Minibinder design against a Strongyloidea SH2 domain-containing protein

The target was an SH2 domain-containing protein from Strongyloidea, possibly just one domain of it.

Target sequence: MATYLSKNLPRPPKPKSRAAIVDWFKRDEWPRGTGQDPKTRMPAPWFHGIISRDQAEILLQDKPTGSFLVRVSERIWGYTVSYVVGDGTFKHFLVERIPEGYQFLGTNQVVHDQLFDLISYHETAPITAKGGEILKWSVGQMFRPPDYHDIVPDTAFPQMNRLVGRF

Starting binder sequence: QEEEELLQVMRSPRLRRRMQRAFELGDDDSVVEQFIDNVEDEVERMRRRGERGEEAEDAELMLALLRRMRERRARRRQ

Co-folded model of the target and the binder:
């Protein structure tokens, strides 16, 4: 009776809600390895969930030039690289998820197969043509649970029952 | 409306989509700078190669429009 309400609707060109982003990441991104270190299959040290620009800047506060994190974007189907610039301010560059892979917004630069590859490339190549900043120091999780807890499986971070069992 | 008319002048579908995205996301200074940095590189490469035509003209137009966006945002802070 209700089966004719199938998934005929196309995905909108940008996310319309946090719930849409969560569903998209769980279904499409995490299973293909996005946000993971390919060797360990665990969240990459720089990976963060759906956090705001202000929350990212709190995490980057007082960190040296080239400190960075990558967060799931609220504005596009993609990610934001947030990093500390040489004058102590921050930049927030969007990365699009396109059918071919991952690419900084507004460029024809190389498209990377995985988000991890894009980040690894910029560990030695400057982010902008004029700037000299590279992605040098990962900034990780400050609190428990990690800010990606609602978009990755529980098996991707410490089990609460083990922690409870020791305390 | 005015933005729609400017987009219609652009003949490259690729650059029109990029400019439309820049309008949608251009309420953030970092995003505007991201677009400017990338389009400046593209325009510079096209100039060095002597590229002419719709793609080159549209890239120049896009750069001009992005710089106007940055200028308007800077004036609003005064």
């Amino acid at each position: 009776m209700a089966t004719y309400l199938s998934k005929n609707l196309p995905r909108p060109p940008k996310p319309k809600s946090r719930a849409a982003i969560v569903d998209w990441f769980k279904r499409d991104e995490w299973p293909r390895g996005t946000g993971q270190d390919p060797k360990t299959r665990m969240p990459a040290p720089w990976f963060h969930g759906i956090i705001s620009r202000d929350q990212a800047e709190i995490l980057l506060q007082d960190k040296p030039t080239g400190s960075f994190l990558v967060r799931v974007s609220e504005r596009i189907w993609g990610y934001t690289v947030s990093y500390v610039v040489g004058d102590g301010t921050f930049k927030h560059f969007l990365v699009e998820r396109i059918p071919e892979g991952y690419q900084f917004l507004g460029t024809n630069q190389v498209v990377h197969d995985q988000l991890f590859d894009l980040i690894s490339y910029h560990e030695t190549a400057p982010i902008t043509a004029k700037g000299g900043e590279i992605l040098k120091w990962s900034v990780g999780q400050m609190f428990r649970p990690p800010d990606y807890h609602d978009i990755v499986p529980d098996t991707a971070f410490p089990q609460m029952n083990r922690l409870v069992g020791r305390f | 409306q005015e933005e729609e008319e400017l987009l219609q002048v652009m003949r490259s579908p690729r650059l029109r989509r990029r400019m439309q995205r820049a309008f949608e996301l251009g309420d953030d200074d970092s995003v505007v700078e991201q677009f400017i940095d990338n389009v400046e590189d593209e325009v510079e490469r096209m100039r060095r190669r002597g590229e002419r035509g719709e793609e080159a003209e549209d890239a120049e137009l896009m750069l001009a429009l992005l710089r106007r966006m940055r200028e308007r945002r800077a004036r609003r802070r005064q």

All structures and binding outcomes here were computer predictions, not measurements.

The first design put glutamine in place of the binder's Asn38, which lay against the target's Gly106 and Thr107 and hydrogen-bonded to the backbone of Leu105 and Gly106. The change left predicted binding as it was. Glutamine kept the packing without the hydrogen bonds, suggesting that they added little. The starting binder remained the template, the best design so far.

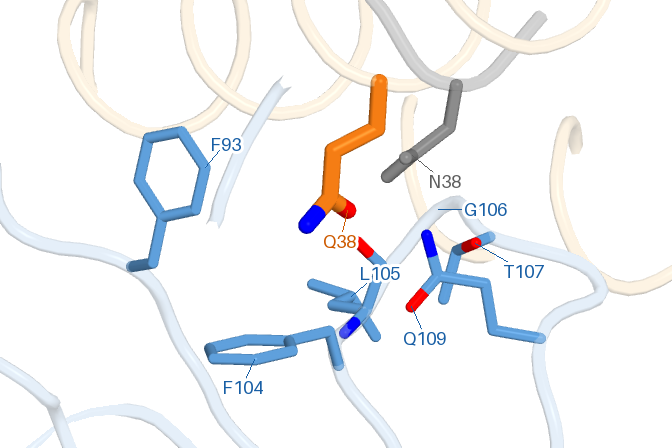
Glutamine in place of Asn38 near the target's Leu105, Gly106 and Thr107, with the old side chain gray, the new one orange and target residues blue. Each close-up shows one of several predicted models, with close polar atoms joined by dashes; the discussion ignores those that don't recur across predictions.

Next came arginine in place of the binder's Phe23, which had no lasting contact with the target. This was a predicted improvement and became the template. Arg23 made no lasting contact either, but the binder shifted: Arg18 reached the target's Thr107, and Arg21 and Glu24 its Pro13, while salt bridges to its Arg53 and Arg75 were lost. The benefit was presumably indirect.

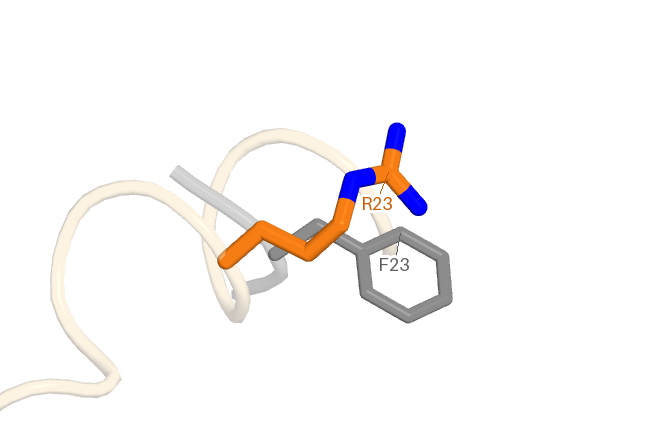
Arginine in place of Phe23, with the old binder overlaid on the new pose and no target residue nearby.

Glutamate was tried in place of Gln20, another binder residue that did not engage the target. Under this change, predicted binding was worse. Glu20 also stayed clear, while the binder's Val31 lost the target's Arg75 and Leu94 and a few contacts formed elsewhere. No direct interaction explained the decline.

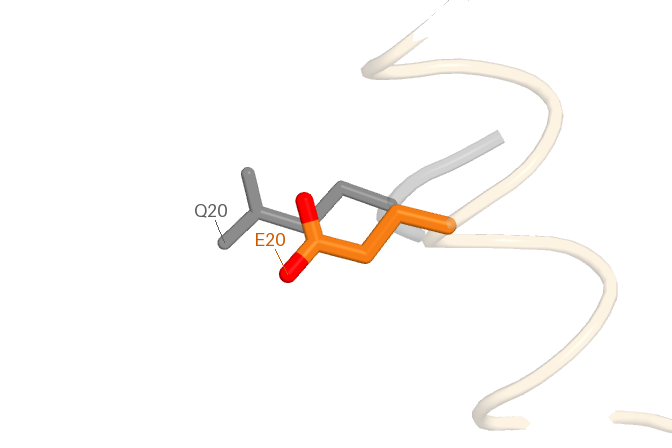
Glutamate in place of Gln20, with no target residue nearby.

Alanine then went in place of the binder's Asp37, which had no stable target partner. Basically, this moved predicted binding nowhere. Alanine found no partner either, so the side chain seemed dispensable in this pose, and the template was kept.

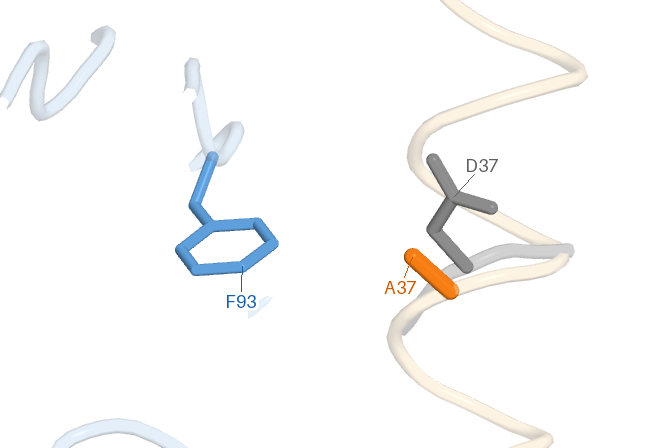
Alanine in place of Asp37 near the target's Phe93.

Another design had isoleucine in place of the binder's Arg45, which hydrogen-bonded to the backbone of the target's Pro126 and Ile127 and rested on Thr128 and Ala129. The change weakened predicted binding. Ile45 touched only Ala129, probably because a short hydrocarbon side chain lacks arginine's reach and cannot donate hydrogen bonds.

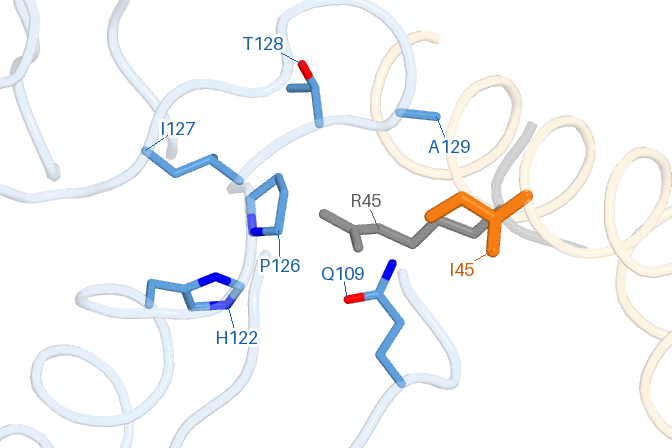
Isoleucine in place of Arg45 beside the target's Pro126, Ile127, Thr128 and Ala129.

One helical turn along, glutamine went in place of the binder's Arg48, which touched the target's Ala129 and hydrogen-bonded to its backbone. This was a predicted setback. Gln48 held no contact, and the binder's Arg45 lost the target's Thr128. Glutamine was perhaps too short to reach this loop.

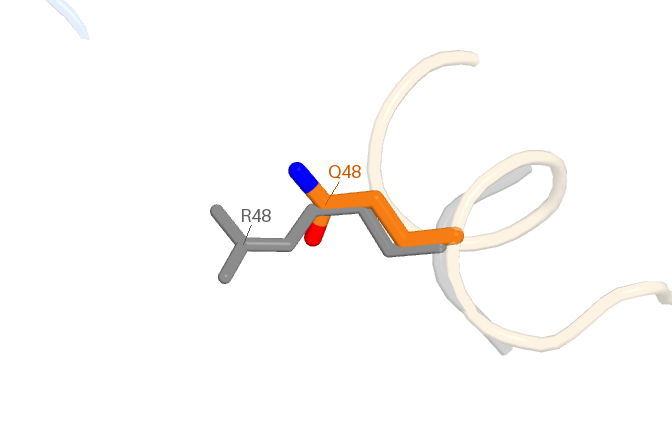
Glutamine in place of Arg48, with the old binder overlaid on the new pose and no target residue nearby.

The next design combined glutamate in place of the binder's contact-free Gln20 with leucine in place of its Phe35, which sat on the target's Leu105 and Gly106. With this pair, predicted binding was worse. The binder shifted, regaining salt bridges to the target's Arg53 and Arg75, but Leu35 covered only Leu105. Since Glu20 had already hurt alone, leucine's share was unclear.

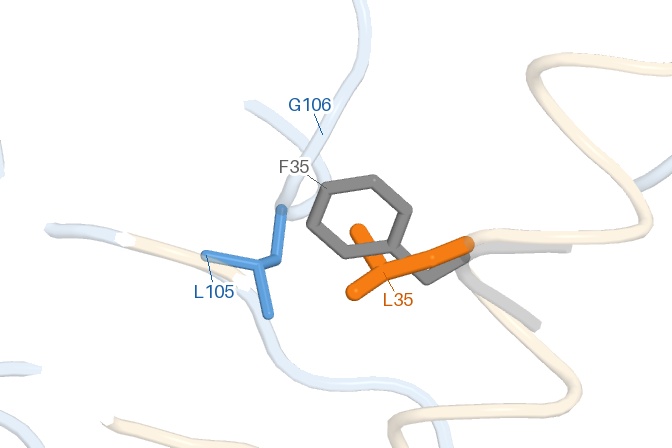
Leucine in place of Phe35 beside the target's Leu105 and Gly106, with the old binder overlaid on the new pose.

Tyrosine in place of the binder's Arg21 was paired with tryptophan in place of its Asn38. Arg21 had a salt bridge to the target's Glu96 and a hydrogen bond to the Pro13 backbone, while Asn38 now bonded to the backbone of the target's Leu94 and Leu105. Together they pushed predicted binding far down. No reliable pose emerged, so the lost charge, tryptophan's bulk or both could have been responsible.

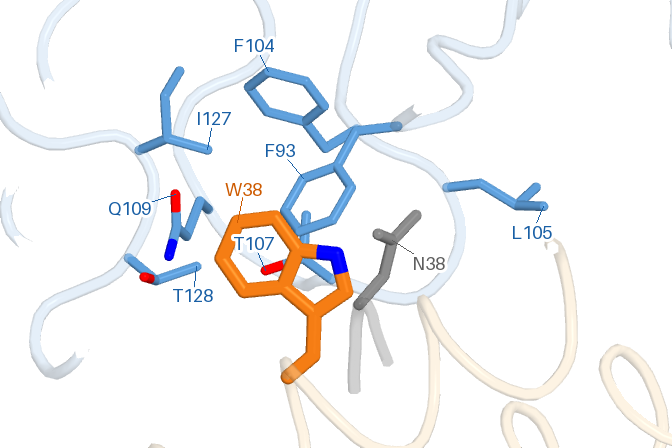
Tryptophan in place of Asn38 near the target's Phe93, Phe104, Leu105 and Ile127.

Leucine in place of the binder's Phe35, the ring on the target's Leu105 and Gly106, was then tried alone. It weakened predicted binding, and the pose was too uncertain to assign contacts. Glycine leaves the backbone exposed, and a flat ring may cover such a surface better than branched leucine.

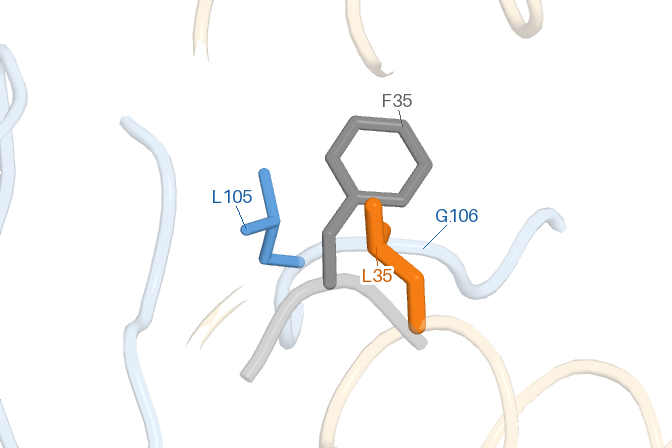
Leucine in place of Phe35 near the target's Leu105 and Gly106.

Leucine also went in place of the binder's Glu44, which leaned on the target's Ala129 and Lys130. The prediction was a wash, and the template stayed. Leu44 touched the same two residues, suggesting that this contact did not depend on a negative charge.

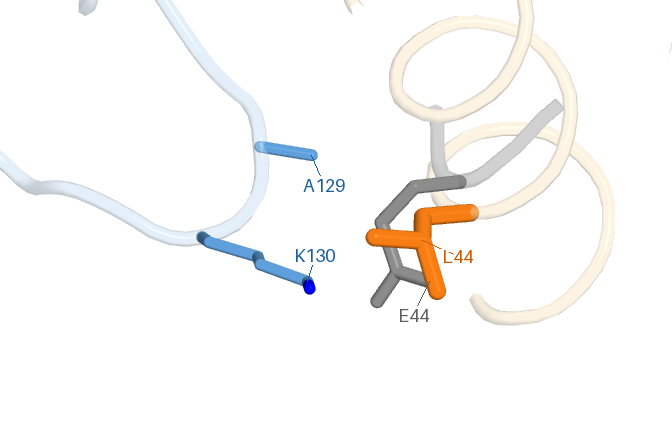
Leucine in place of Glu44 beside the target's Ala129 and Lys130.

Alanine was put in place of the binder's Val31, which nestled against the target's Arg75 and Leu94. Under this change, predicted binding was far worse. The complex could not be placed with confidence, but removing two methyl groups plausibly left a gap in the hydrophobic packing.

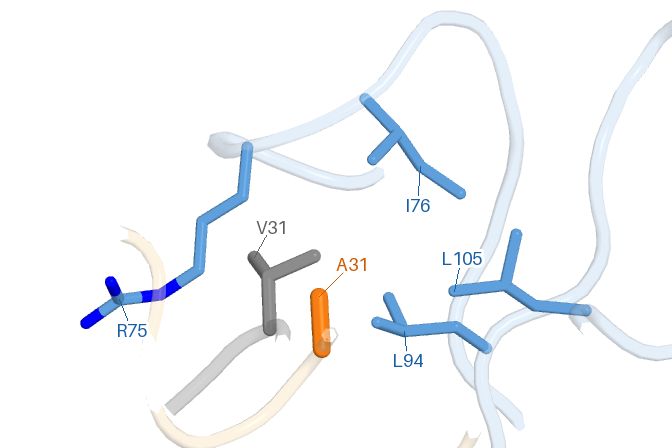
Alanine in place of Val31 near the target's Arg75, Ile76, Leu94 and Leu105.

Methionine followed in place of the binder's Gln34, which touched the target's Leu94. Basically, it drove predicted binding sharply down, again leaving no trustworthy pose. In the starting design, Gln34 had hydrogen-bonded to the backbone of the target's Leu94 and Leu105, so the site may need an amide.

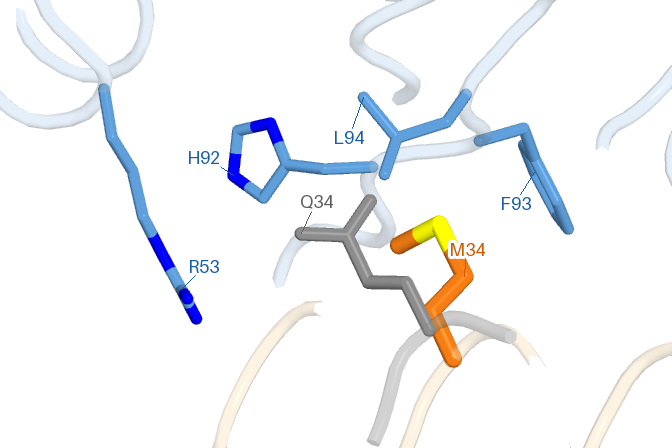
Methionine in place of Gln34 near the target's His92, Phe93 and Leu94.

Another design had aspartate in place of the binder's Ser30 and phenylalanine in place of its Asn38. Ser30 hydrogen-bonded to the target's Arg75, and Asn38 to the backbone of Leu94 and Leu105. The pair greatly strengthened predicted binding and became the template. In a shifted pose, Asp30 formed a salt bridge with the target's Arg53 and touched His92, while Phe38 settled against the target's Phe93, Phe104, Gly106, Ile127 and Thr128. The binder's Asp27 also recovered its salt bridge to the target's Arg75. An acid facing arginine and a ring on a hydrophobic patch both made chemical sense, but neither was tested alone.

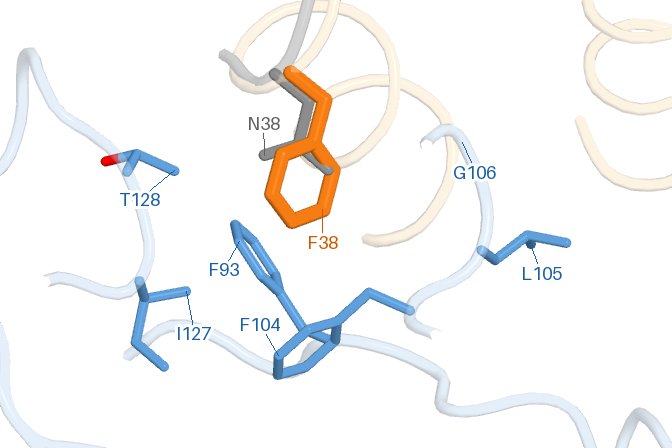
Phenylalanine in place of Asn38 among the target's Phe93, Phe104, Gly106, Ile127 and Thr128, with the old binder overlaid on the new pose.

On this template, glycine went in place of the binder's Leu25, which lay on the target's Ile76 and Leu105. It was a large predicted setback. Gly25 held no contact, and the nearby Asp27 lost its salt bridge to the target's Arg75. Glycine removed the hydrophobic packing and may also have loosened the helix.

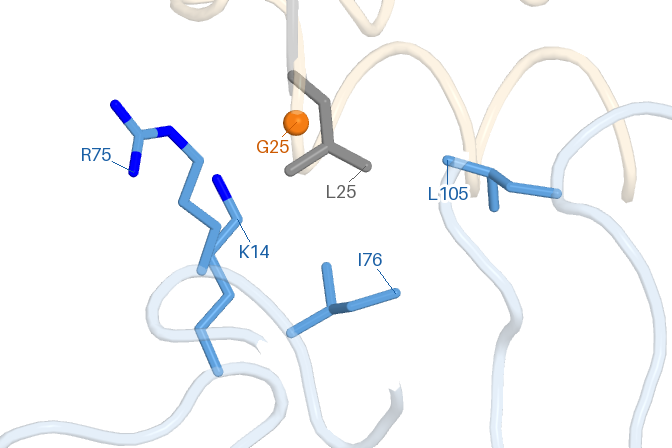
Glycine in place of Leu25 near the target's Arg75, Ile76 and Leu105.

Phenylalanine in place of the binder's Leu25 was combined with methionine in place of its Phe35. Both original residues touched the target's Leu105, with Leu25 also on Ile76 and Phe35 on Gly106. Under these changes, predicted binding was far worse. Phe25 kept leucine's contacts and added the target's Lys14, but Met35 missed Gly106, and the binder's Asp27 lost the target's Arg75. Crowding at position 25 or the missing ring at 35 could have been the cause.

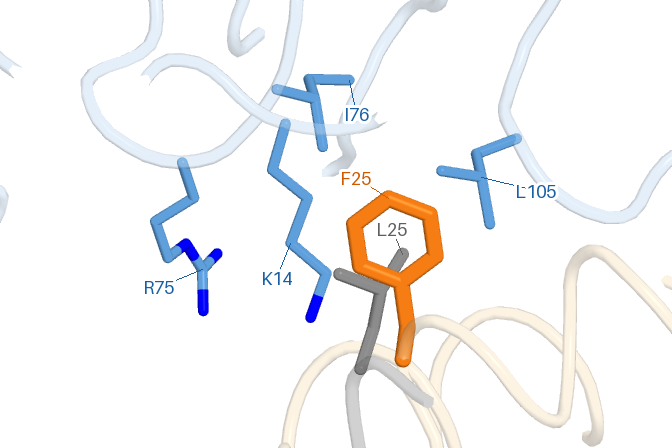
Phenylalanine in place of Leu25 beside the target's Lys14, Arg75, Ile76 and Leu105.

Isoleucine in place of the binder's Gln34 came with tryptophan in place of its Phe35. Gln34 now touched the target's Phe93, Leu94 and Leu105 and hydrogen-bonded to the backbone of both leucines, while Phe35 covered Leu105 and Gly106. The pair sent predicted binding far down. Trp35 kept its predecessor's contacts, but Ile34 touched only the target's His92 and Phe93, without hydrogen bonds. As with methionine, losing the amide was a likely cause, though tryptophan's bulk could not be excluded.

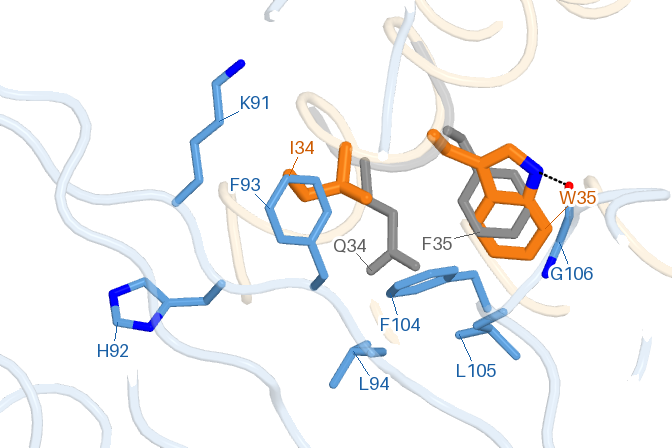
Isoleucine and tryptophan in place of Gln34 and Phe35, near the target's His92, Phe93, Leu94, Leu105 and Gly106.

The best design overall carried Arg23, Asp30 and Phe38. Its predicted binding was far better than that of the starting binder, with a confidently modelled interface.

Final binder sequence: QEEEELLQVMRSPRLRRRMQRARELGDDDDVVEQFIDFVEDEVERMRRRGERGEEAEDAELMLALLRRMRERRARRRQ

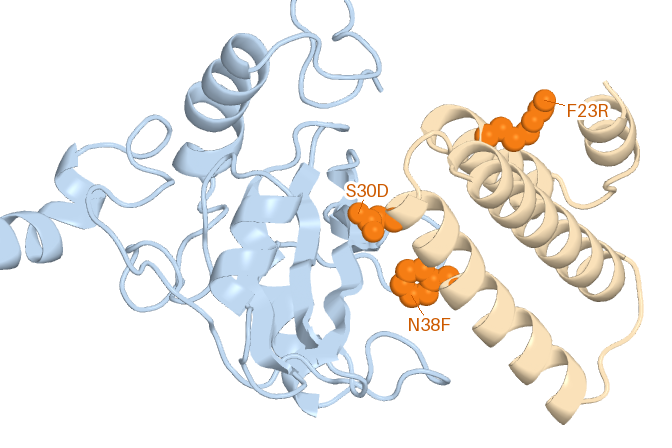
The final complex, with the target pale blue, the binder pale orange and the side chains that differ from the start as orange spheres.

The predictions favored a hydrophobic center built around the target's Leu105: binder Leu25 toward Ile76, Phe35 over Gly106, and Phe38 on the patch formed by Phe93, Phe104 and Ile127. Within it they favored glutamine at binder position 34, bonding to the backbone of the target's Leu94 and Leu105. Complementary charges lined the edge, with binder Asp27 and Asp28 facing the target's Arg75, Asp30 facing Arg53, Arg21 facing Glu96, Asp37 facing Lys91 and Glu40 facing Lys130. Phe38 and Asp30 were supported only as a pair.

The predictions argued against glycine at binder position 25, leucine at 35, a nonpolar residue at 34 and glutamate at 20. They also favored keeping Val31, Arg45 and Arg48, although these were tested in an earlier pose and were not among the final contacts. Positions 37 and 44 tolerated substitution in that earlier pose, and arginine was preferred to phenylalanine at 23 without touching the target.